# Shaping an antibody Fv against an actinomycete RNA-directed DNA polymerase

The starting design was an antibody Fv that straddled its target, an RNA-directed DNA polymerase from Actinomycetes (possibly just one domain of it). All structures and binding outcomes here were computed, not measured.

Target: MSNPEQTKELVRRLLADTCEICQSSGEVEVHQIKALTELATFGEPLPDWTRIMRARRRKTLVVCRDCHDRVHHR

Starting design: VH: EVQLVESGGGLVQPGGSLRLSCAASGFTFYSYQISWVRQAPGKGLEWVASIWPSDGIKDYADSVKGRFTISADTSKNTAYLQMNSLRAEDTAVYYCARLDHMTFTFELWGQGTLVTVSS VL: DIQMTQSPSSLSASVGDRVTITCRASQDIYGYLAWYQQKPGKAPKLLIYSASSLQSGVPSRFSGSGSGTDFTLTISSLQPEDFATYYCQQDDDTLYTFGQGTKVEIK

Predicted structure:
């Protein structure tokens, strides 16, 4: 968390209570990474779910539990 | 040794076409966003286009939509900017830049290549 | 598009001066703002990201601040190598917008 303004944005997204991947309402939680390099594998596409992070240029996603489990490859 | 090198700039007539290249070395090109940012003589910086080579997601500035096409060849670690229907206002130094994975800012830049559109 | 307006367009200063440059966004950008330095004939160099975070290797005399739509780059004690043009730059979900630049010249 590098900036209070960015925290304010994340709180607004949590209060919207909507999964940013599947658009379902309720029971949302935060997925956070430090850098995209944590996800990079040579010769393979970045995971599809990172498309949202990459398009918004955010290291956080607000997601429902089912989508969060899928991001953790469960 | 991490670097970006632009090439392909030159003199072209209005309405003409030109293709710029951005050759990457020293990093895993496939996973980084590459952007073109231009600077008209004596003017400021203007973002032009971006690509994610891994899945081909692209974005363009309104000023170039429909005229410019960004692409990437991952086997050559090179991004391209195809510029069609060129106008005098497209005259600029064109830089390519790599988006940093941690900060999501343009940390790595090439040296630039000059495009002059003049009759 | 989000418009970025810098002021002043140029300024003259002496070594040791405190220099302040401002940048205003046309809408709230939640602190997603970077500052770049550019010297003649060279590519831009990243100084500040996330409004106030100092890039590795950048001297601590550079600092960034601001919230909402108003942002400031400060050089606490100007050095000879700091005479350059400075650009702010914002993110939105798909686009990048730069300010028009502020040229800092030797007095």
């Amino acid at each position: 968390m590098s900036n209070p303004e960015q925290t304010k944005e994340l709180v607004r997204r949590l209060l919207a209570d909507t999964c940013e991947i599947c658009q379902s309402s309720g029971e949302v939680e935060v997925h956070q990474i430090k850098a995209l390099t944590e996800l990079a594998t040579f010769g393979e596409p970045l995971p599809d779910w990172t498309r949202i992070m990459r398009a918004r240029r955010r290291k956080t996603l607000v997601v429902c539990r089912d989508c969060h489990d899928r991001v953790h490859h469960r | 040794e991490v670097q970006l090198v632009e090439s392909g700039g030159g003199l072209v007539q209005p309405g003409g076409s030109l293709r710029l290249s951005c050759a990457a070395s020293g990093f895993t090109f496939y996973s980084y966003q590459i952007s073109w940012v231009r600077q008209a003589p004596g003017k400021g910086l203007e973002w032009v286009a971006s690509i994610w080579p891994s899945d081909g997601i692209k974005d363009y500035a309104d000023s170039v939509k429909g005229r410019f096409t960004i692409s990437a060849d991952t086997s050559k670690n090179t991004a391209y900017l195809q510029m069609n229907s060129l106008r005098a206002e497209d005259t600029a130094v064109y830089y390519c830049a790599r988006l940093d994975h941690m900060t999501f800012t343009f940390e790595l830049w090439g040296q630039g290549t000059l495009v002059t559109v003049s009759s | 598009d989000i418009q970025m307006t810098q002021s002043p367009s140029s300024l003259s200063a002496s070594v040791g001066d405190r220099v302040t440059i401002t940048c205003r966004a046309s809408q709230d950008i939640y602190g997603y703002l970077a500052w770049y330095q550019q010297k003649p004939g060279k590519a831009p160099k990243l100084l500040i990201y996330s409004a106030s975070s100092l890039q590795s290797g950048v001297p601590s005399r550079f600092s960034g601040s601001g919230s909402g739509t108003d942002f400031t780059l400060t050089i606490s004690s100007l050095q000879p190598e700091d005479f350059a043009t400075y650009y702010c730059q914002q993110d939105d979900d798909t686009l990048y917008t730069f300010g028009q630049g502020t040229k800092v010249e030797i007095k």

Numbering runs sequentially along each chain. Binder residues carry VH or VL, and unprefixed residues belong to the target.

VL lay along the N-terminal stretch from N3 to R12. CDR-H1 reached E44 and P45, CDR-H2 covered R51 and R54, and CDR-H3 rested against L36 and T37. Both CDR3 loops converged on the basic segment from R56 to K59. Each design below was compared with the baseline, meaning the best design up to that point.

## CDR-H1, CDR-H2 and the VL tyrosines

The CDR-H1 replacement VH Y32G was predicted to weaken binding severely. The tyrosine had only grazed T37, yet with glycine the complex could not be placed reliably. So slight a contact does not explain the loss; the ring may have supported the binder's own loops.

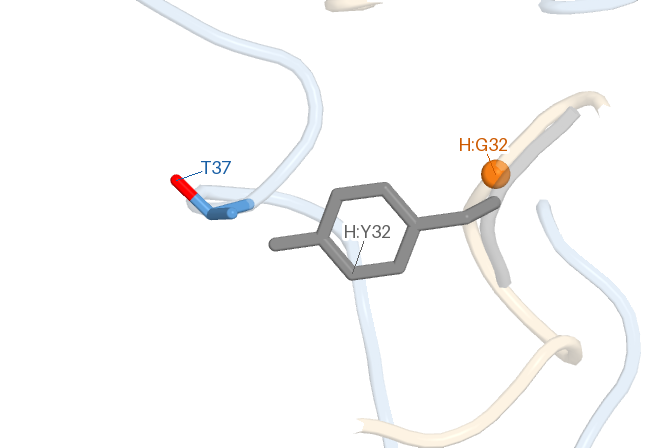
VH Y32G near T37, overlaid on the earlier pose, with the old side chain gray, the new residue orange and the target blue. Only one of the repeated predictions is pictured each time, with dashes for its possible hydrogen bonds; the description keeps to bonds found in a majority of the models.

For the VH Y32D + VL Y30F design, predicted affinity declined. VH D32 still brushed T37, while VL F30, in CDR-L1, kept E9 and R12 but lost K8 and the hydrogen bond to R12. Backbone hydrogen bonds from VH H101 to L36 and VL G68 to E5 also went, and new bonds to E44 and R57 apparently did not compensate.

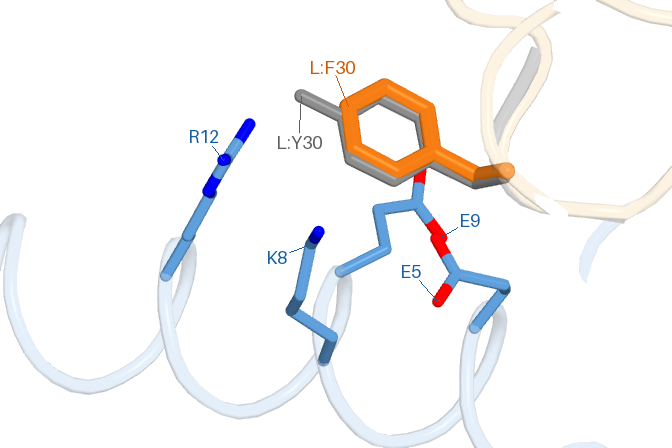
VL Y30F beside E5, K8, E9 and R12.

In the modelled complex, VH D55E + VL Y32T was a strongly affinity-reducing change. VH D55 had formed a salt bridge from CDR-H2 to R54, and VL Y32 had reached from CDR-L1 to Q6 and R58, hydrogen-bonding to the latter. No dependable pose emerged. Glutamate keeps the charge but extends it, and threonine lacks tyrosine's reach, so either could have been responsible.

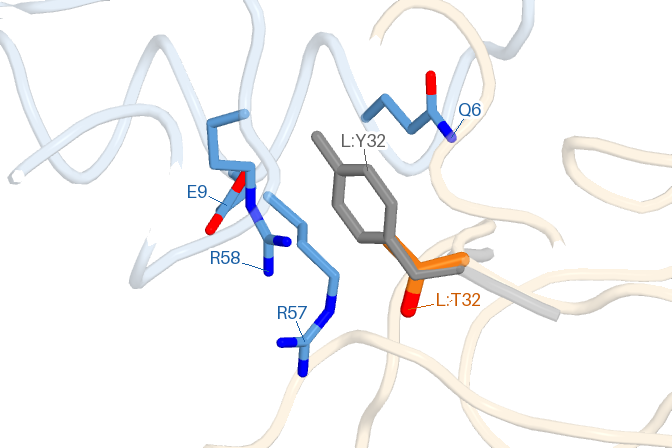
VL Y32T overlaid on the earlier pose, with Q6, E9, R57 and R58.

Judged against the baseline, the VH S54W design's predicted hold was far looser. This CDR-H2 serine had sat at the fringe of P45, L46 and R54, and tryptophan left the binding mode uncertain. A broad, rigid ring may not fit there.

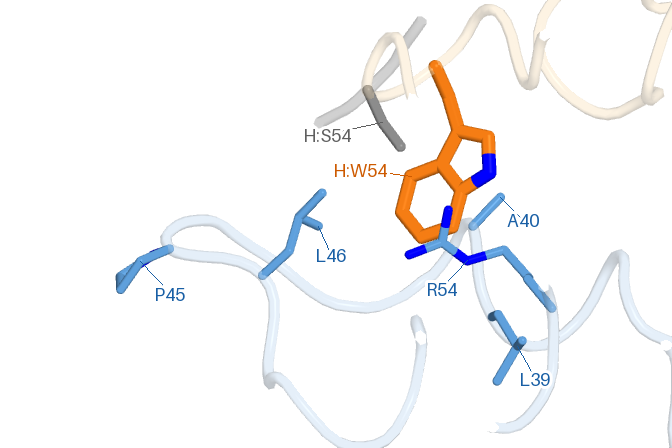
VH S54W with L39, A40, P45, L46 and R54.

Once VL S53K + VL Y96W was introduced, the computed interaction was undermined. VL S53, in CDR-L2, had hardly met S2, whereas VL Y96, in CDR-L3, both leaned on R57 and hydrogen-bonded to it. The new pose was unreliable. Trading that hydroxyl for a larger ring is a plausible cause, though the lysine could have contributed.

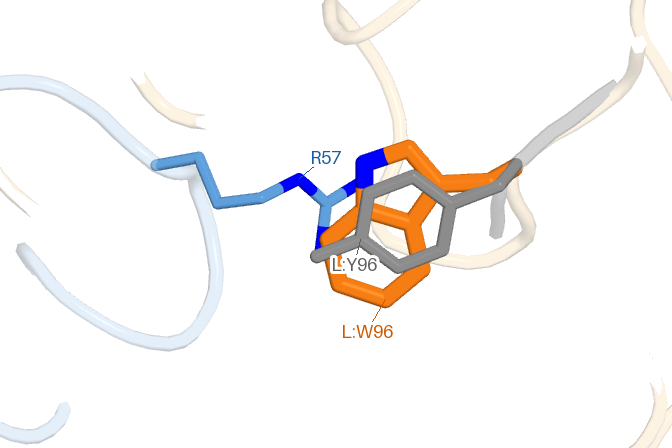
VL Y96W overlaid on the earlier pose beside R57.

## The VL face and the outer VH contacts

The CDR-L2 replacement VL S52F was predicted to strengthen binding. Serine had only skimmed N3, while phenylalanine lay against both N3 and E5. A ring can cover the carbon portions of polar side chains, which probably outweighed losing the VL S67 contact with E5 and the VL L95 backbone bond to R57. This design became the baseline.

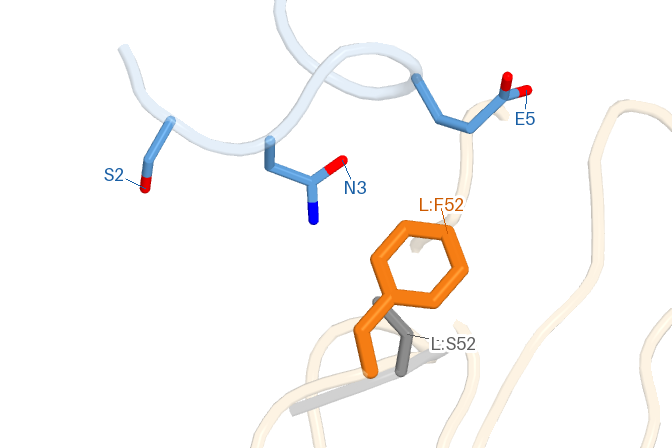
VL S52F beside S2, N3 and E5.

With VH S31D + VL Y32F, predicted affinity fell sharply. In this baseline VL Y32 hydrogen-bonded to both E9 and R58, which phenylalanine cannot do through its side chain. In CDR-H1, VH D31 put a charge where serine had grazed the hydrophobic L46. Either might have hurt, and there was no trustworthy pose to separate them.

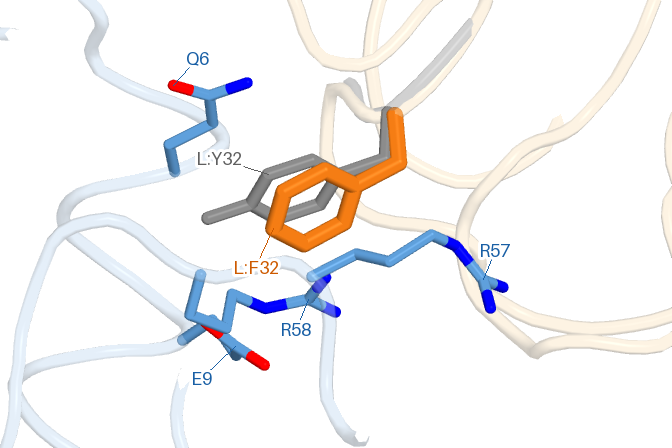
VL Y32F overlaid on the earlier pose, with Q6, E9, R57 and R58.

VH T28D + VH H101L came out as an affinity-enhancing change in the model. In CDR-H1, VH D28 turned a marginal touch on F42 into real contact and hydrogen-bonded to the G43 backbone. In CDR-H3, VH L101 kept histidine's contacts with L36 and T37, including the backbone bond, with a greasier side chain that plausibly suits L36. VL L95 regained its bond to R57, while VH W52 left L36. Neither replacement can be credited alone, and both joined the baseline.

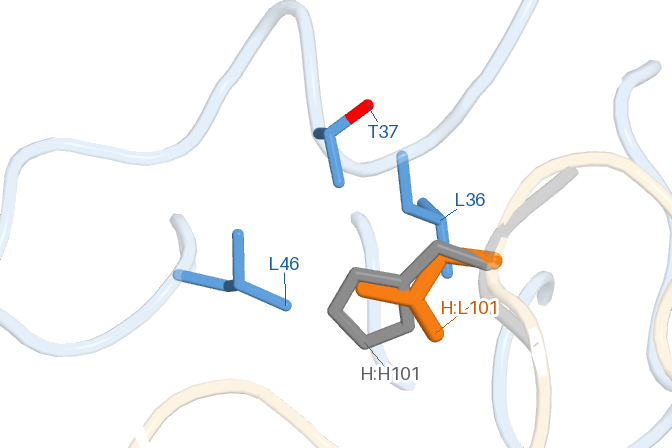
VH H101L with L36, T37 and L46.

Against that baseline, the VL Y30F design's predicted grip was neither firmer nor looser. The ring still covered K8, E9 and R12, and the backbone still bonded to Q6; only the hydrogen bond to R12 disappeared. The hydroxyl therefore looked dispensable, which suggests VH Y32D drove the earlier paired loss, although that was on a different baseline. Tyrosine stayed.

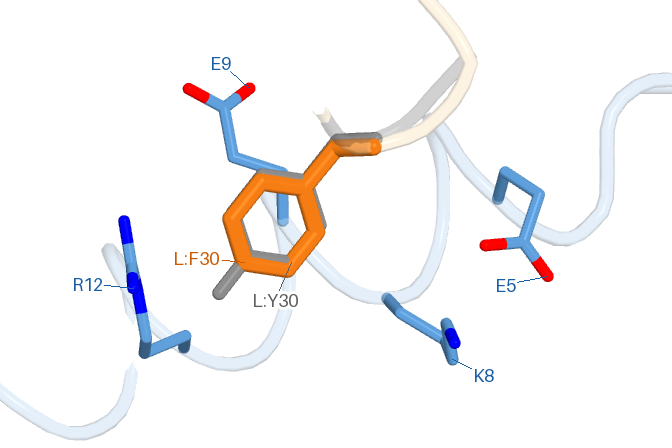
VL Y30F against E5, K8, E9 and R12.

After VL Y30E + VL D92N, the modelled interaction was weaker. VL E30 formed salt bridges with R12 and R58, but gave up K8 and sat close to the like-charged E9. In CDR-L3, VL N92 removed another repulsion with E9, while exchanging salt bridges to R56 and R58 for a hydrogen bond to R58. VL F52 also slipped off E5, and VH L99 off R57. On a patch of mixed charge, new salt bridges may be a poor substitute for an aromatic ring.

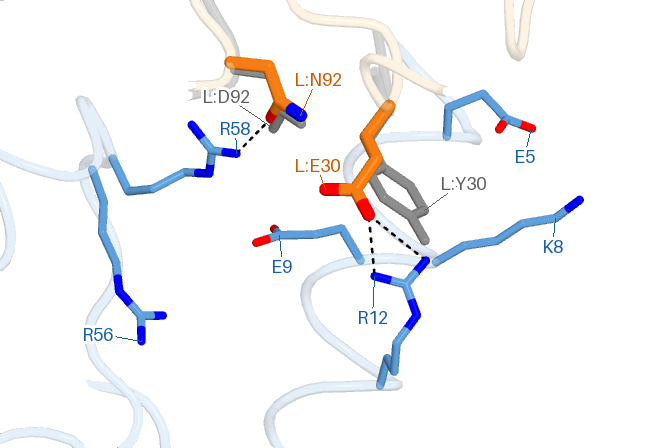
VL Y30E + VL D92N among E5, K8, E9, R12, R56 and R58.

## CDR-H3 and its neighbours

The CDR-H2 and CDR-H3 pair VH W52E + VH L101S was predicted to weaken binding greatly. Tryptophan had rested against R54, and leucine against L36 and T37. With both made smaller and polar, no pose could be trusted. Glutamate might in principle pair with R54, but the combined loss of nonpolar surface probably mattered more.

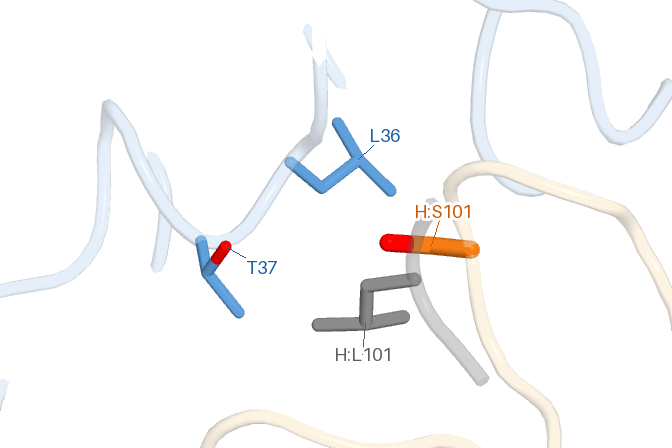
VH L101S overlaid on the earlier pose beside L36 and T37.

For VH L101V + VL T94R, computed affinity declined. Valine kept T37 but lost both the contact and the backbone bond with L36, perhaps because it is shorter and branches closer to the main chain. In CDR-L3, VL R94 gained contact and a backbone bond with A55, which threonine had only brushed, but added positive charge beside a basic segment. VL Y32 also lost its bond to R58, although VL D91 gained a salt bridge there.

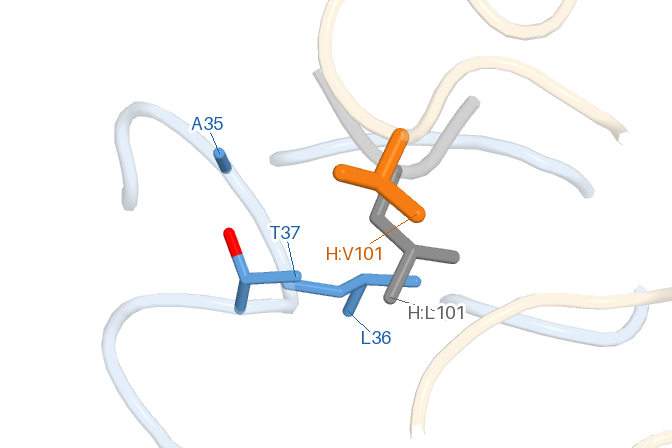
VH L101V with A35, L36 and T37.

VH M102P was an affinity-reducing replacement in the prediction. Methionine had touched A35 and made a backbone hydrogen bond to K59, whereas proline only skirted K34 and K59. The neighbouring VH L101 lost its backbone bond to L36 too. Proline lacks an amide hydrogen and restricts the main chain, so it probably disturbed the shape of CDR-H3.

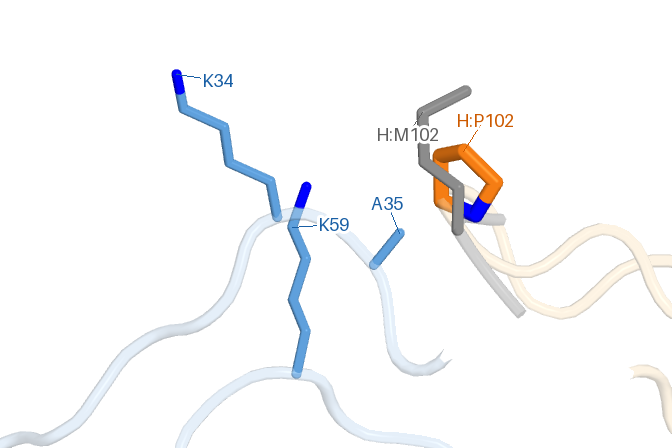
VH M102P near K34, A35 and K59.

Compared with the baseline, VH Y30R + VH W52F had a much looser predicted hold. The CDR-H1 tyrosine had spanned G43, E44 and P45, while arginine reached only F42, which VH D28 no longer touched. VH F52 still met R54 with its smaller ring, but VH L99 left R57. The losses on both sides suggest a shifted VH, without showing which replacement caused it.

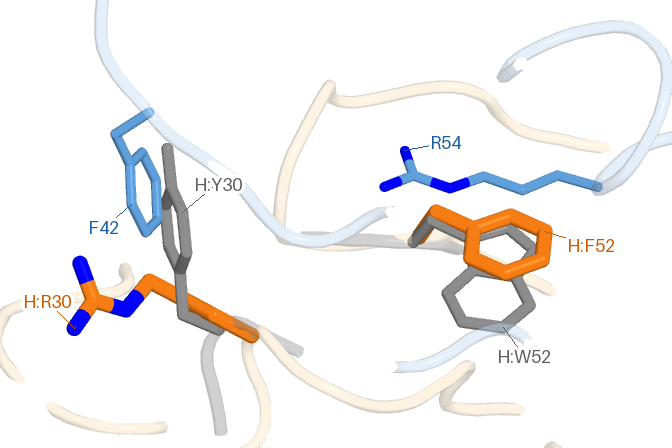
VH Y30R + VH W52F with F42 and R54, the old binder overlaid on the new pose.

Once VH M102S + VL Y32L was made, the predicted interaction was undermined. Serine preserved methionine's contact with A35 and its backbone bond to K59. VL L32 still touched Q6 and R58 but could not hydrogen-bond to R58, and VH L99 again lost R57. That makes the VL replacement the likelier cause.

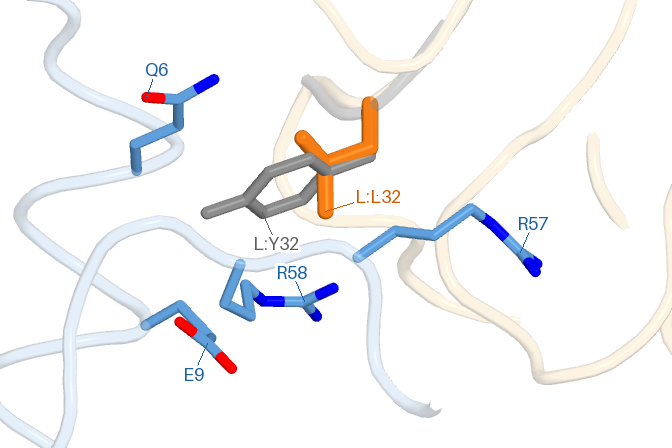
VL Y32L with Q6, E9, R57 and R58.

The CDR-H3 pair VH M102S + VH F104L was predicted to strengthen binding. VH S102 kept the backbone bond to K59 but left A35, and VH L104 kept L36 and K59 while giving up R57 and R58. CDR-H2 gained: VH W52 returned to L36 and bonded to the R54 backbone, and VH I57 reached A55. Meanwhile VH D28 lost F42, and VH Y30 lost G43 and P45. A slimmer CDR-H3 may have let CDR-H2 settle closer. Both replacements entered the baseline, their separate effects unknown.

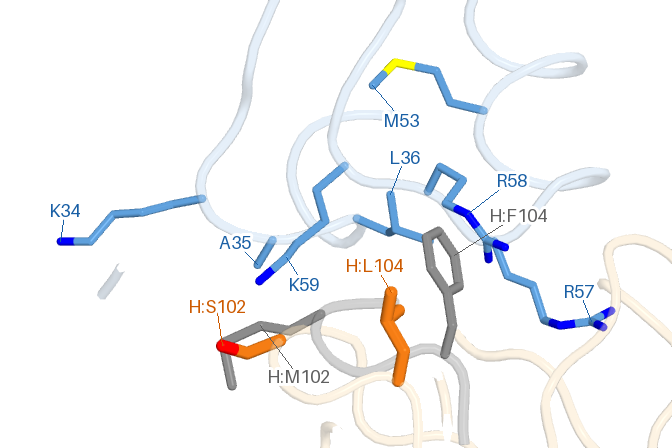
VH M102S + VH F104L with K34, A35, L36, M53, R57, R58 and K59.

For the VH S54R + VL Y30F design, predicted affinity held steady. Where serine had made only glancing contact, VH R54 bonded to the A40 and F42 backbones, formed a salt bridge with E44 and lay against L46. VL F30 again traded its R12 hydrogen bond for simple contact. Flexible arginine seemed to fit where tryptophan had not, but its extra contacts brought no net gain, possibly because ordering and desolvating it is costly. The baseline stood.

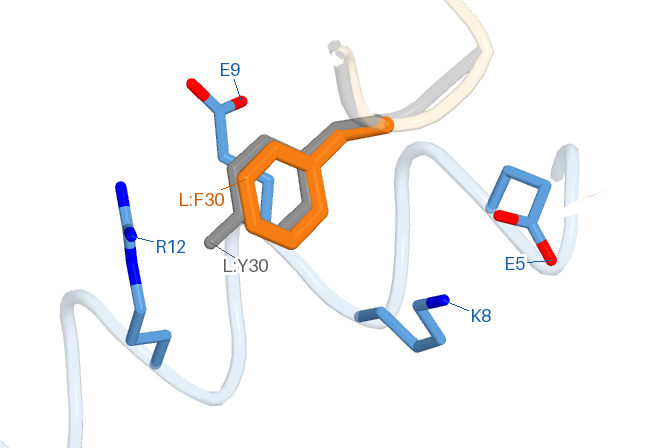
VL Y30F alongside E5, K8, E9 and R12.

In the computed complex, VH L99N was an affinity-reducing change. This CDR-H3 leucine had pressed against R57, while asparagine made no consistent target contact. VH L101 also lost T37 and its backbone bond to L36, and VH L104 lost L36. The leucine probably both supported the loop and offered R57 a nonpolar surface.

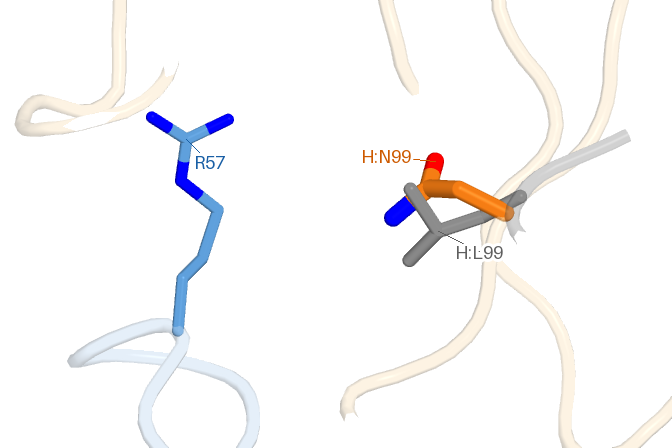
VH L99N beside R57.

## The assembled interface

The best design carried VH T28D + VH H101L + VH M102S + VH F104L + VL S52F. It was predicted to bind far better than the start, although confidence in its modelled interface was only moderate.

Final design: VH: EVQLVESGGGLVQPGGSLRLSCAASGFDFYSYQISWVRQAPGKGLEWVASIWPSDGIKDYADSVKGRFTISADTSKNTAYLQMNSLRAEDTAVYYCARLDLSTLTFELWGQGTLVTVSS VL: DIQMTQSPSSLSASVGDRVTITCRASQDIYGYLAWYQQKPGKAPKLLIYSAFSLQSGVPSRFSGSGSGTDFTLTISSLQPEDFATYYCQQDDDTLYTFGQGTKVEIK

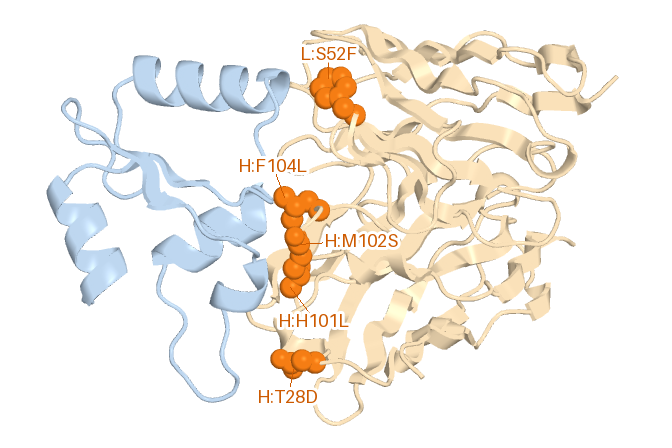
The whole final complex, with the target pale blue, the binder pale orange and side chains that differ from the start as orange spheres.

## What this target wants

The predictions favor nonpolar contact around L36 and T37, supplied by VH L101, VH L104 and VH W52, with main-chain hydrogen bonds from CDR-H3 to L36 and K59. Serine suffices at VH 102 in this setting. The target's arginines seem to want both packing and polar partners: VH L99, VL D91 and VL Y96 for R57, and VH W52, VH D55 and VH I57 for R51 and R54.

Along the N-terminal stretch, the predictions favor aromatics: phenylalanine at VL 52, tyrosine or phenylalanine at VL 30, and tyrosine at VL 32. Every design that replaced VL Y32 fared worse, though each carried a second replacement.

They argue against proline at VH 102, asparagine at VH 99, tryptophan at VH 54 and removing the ring at VH 32. Evidence from paired replacements also cautions against shortening VH L101, replacing VH W52 or putting an acid at VL 30. Designs that lost the backbone bond to L36 or the VH L99 contact with R57 consistently had weaker predicted binding, so preserve those before adding new salt bridges.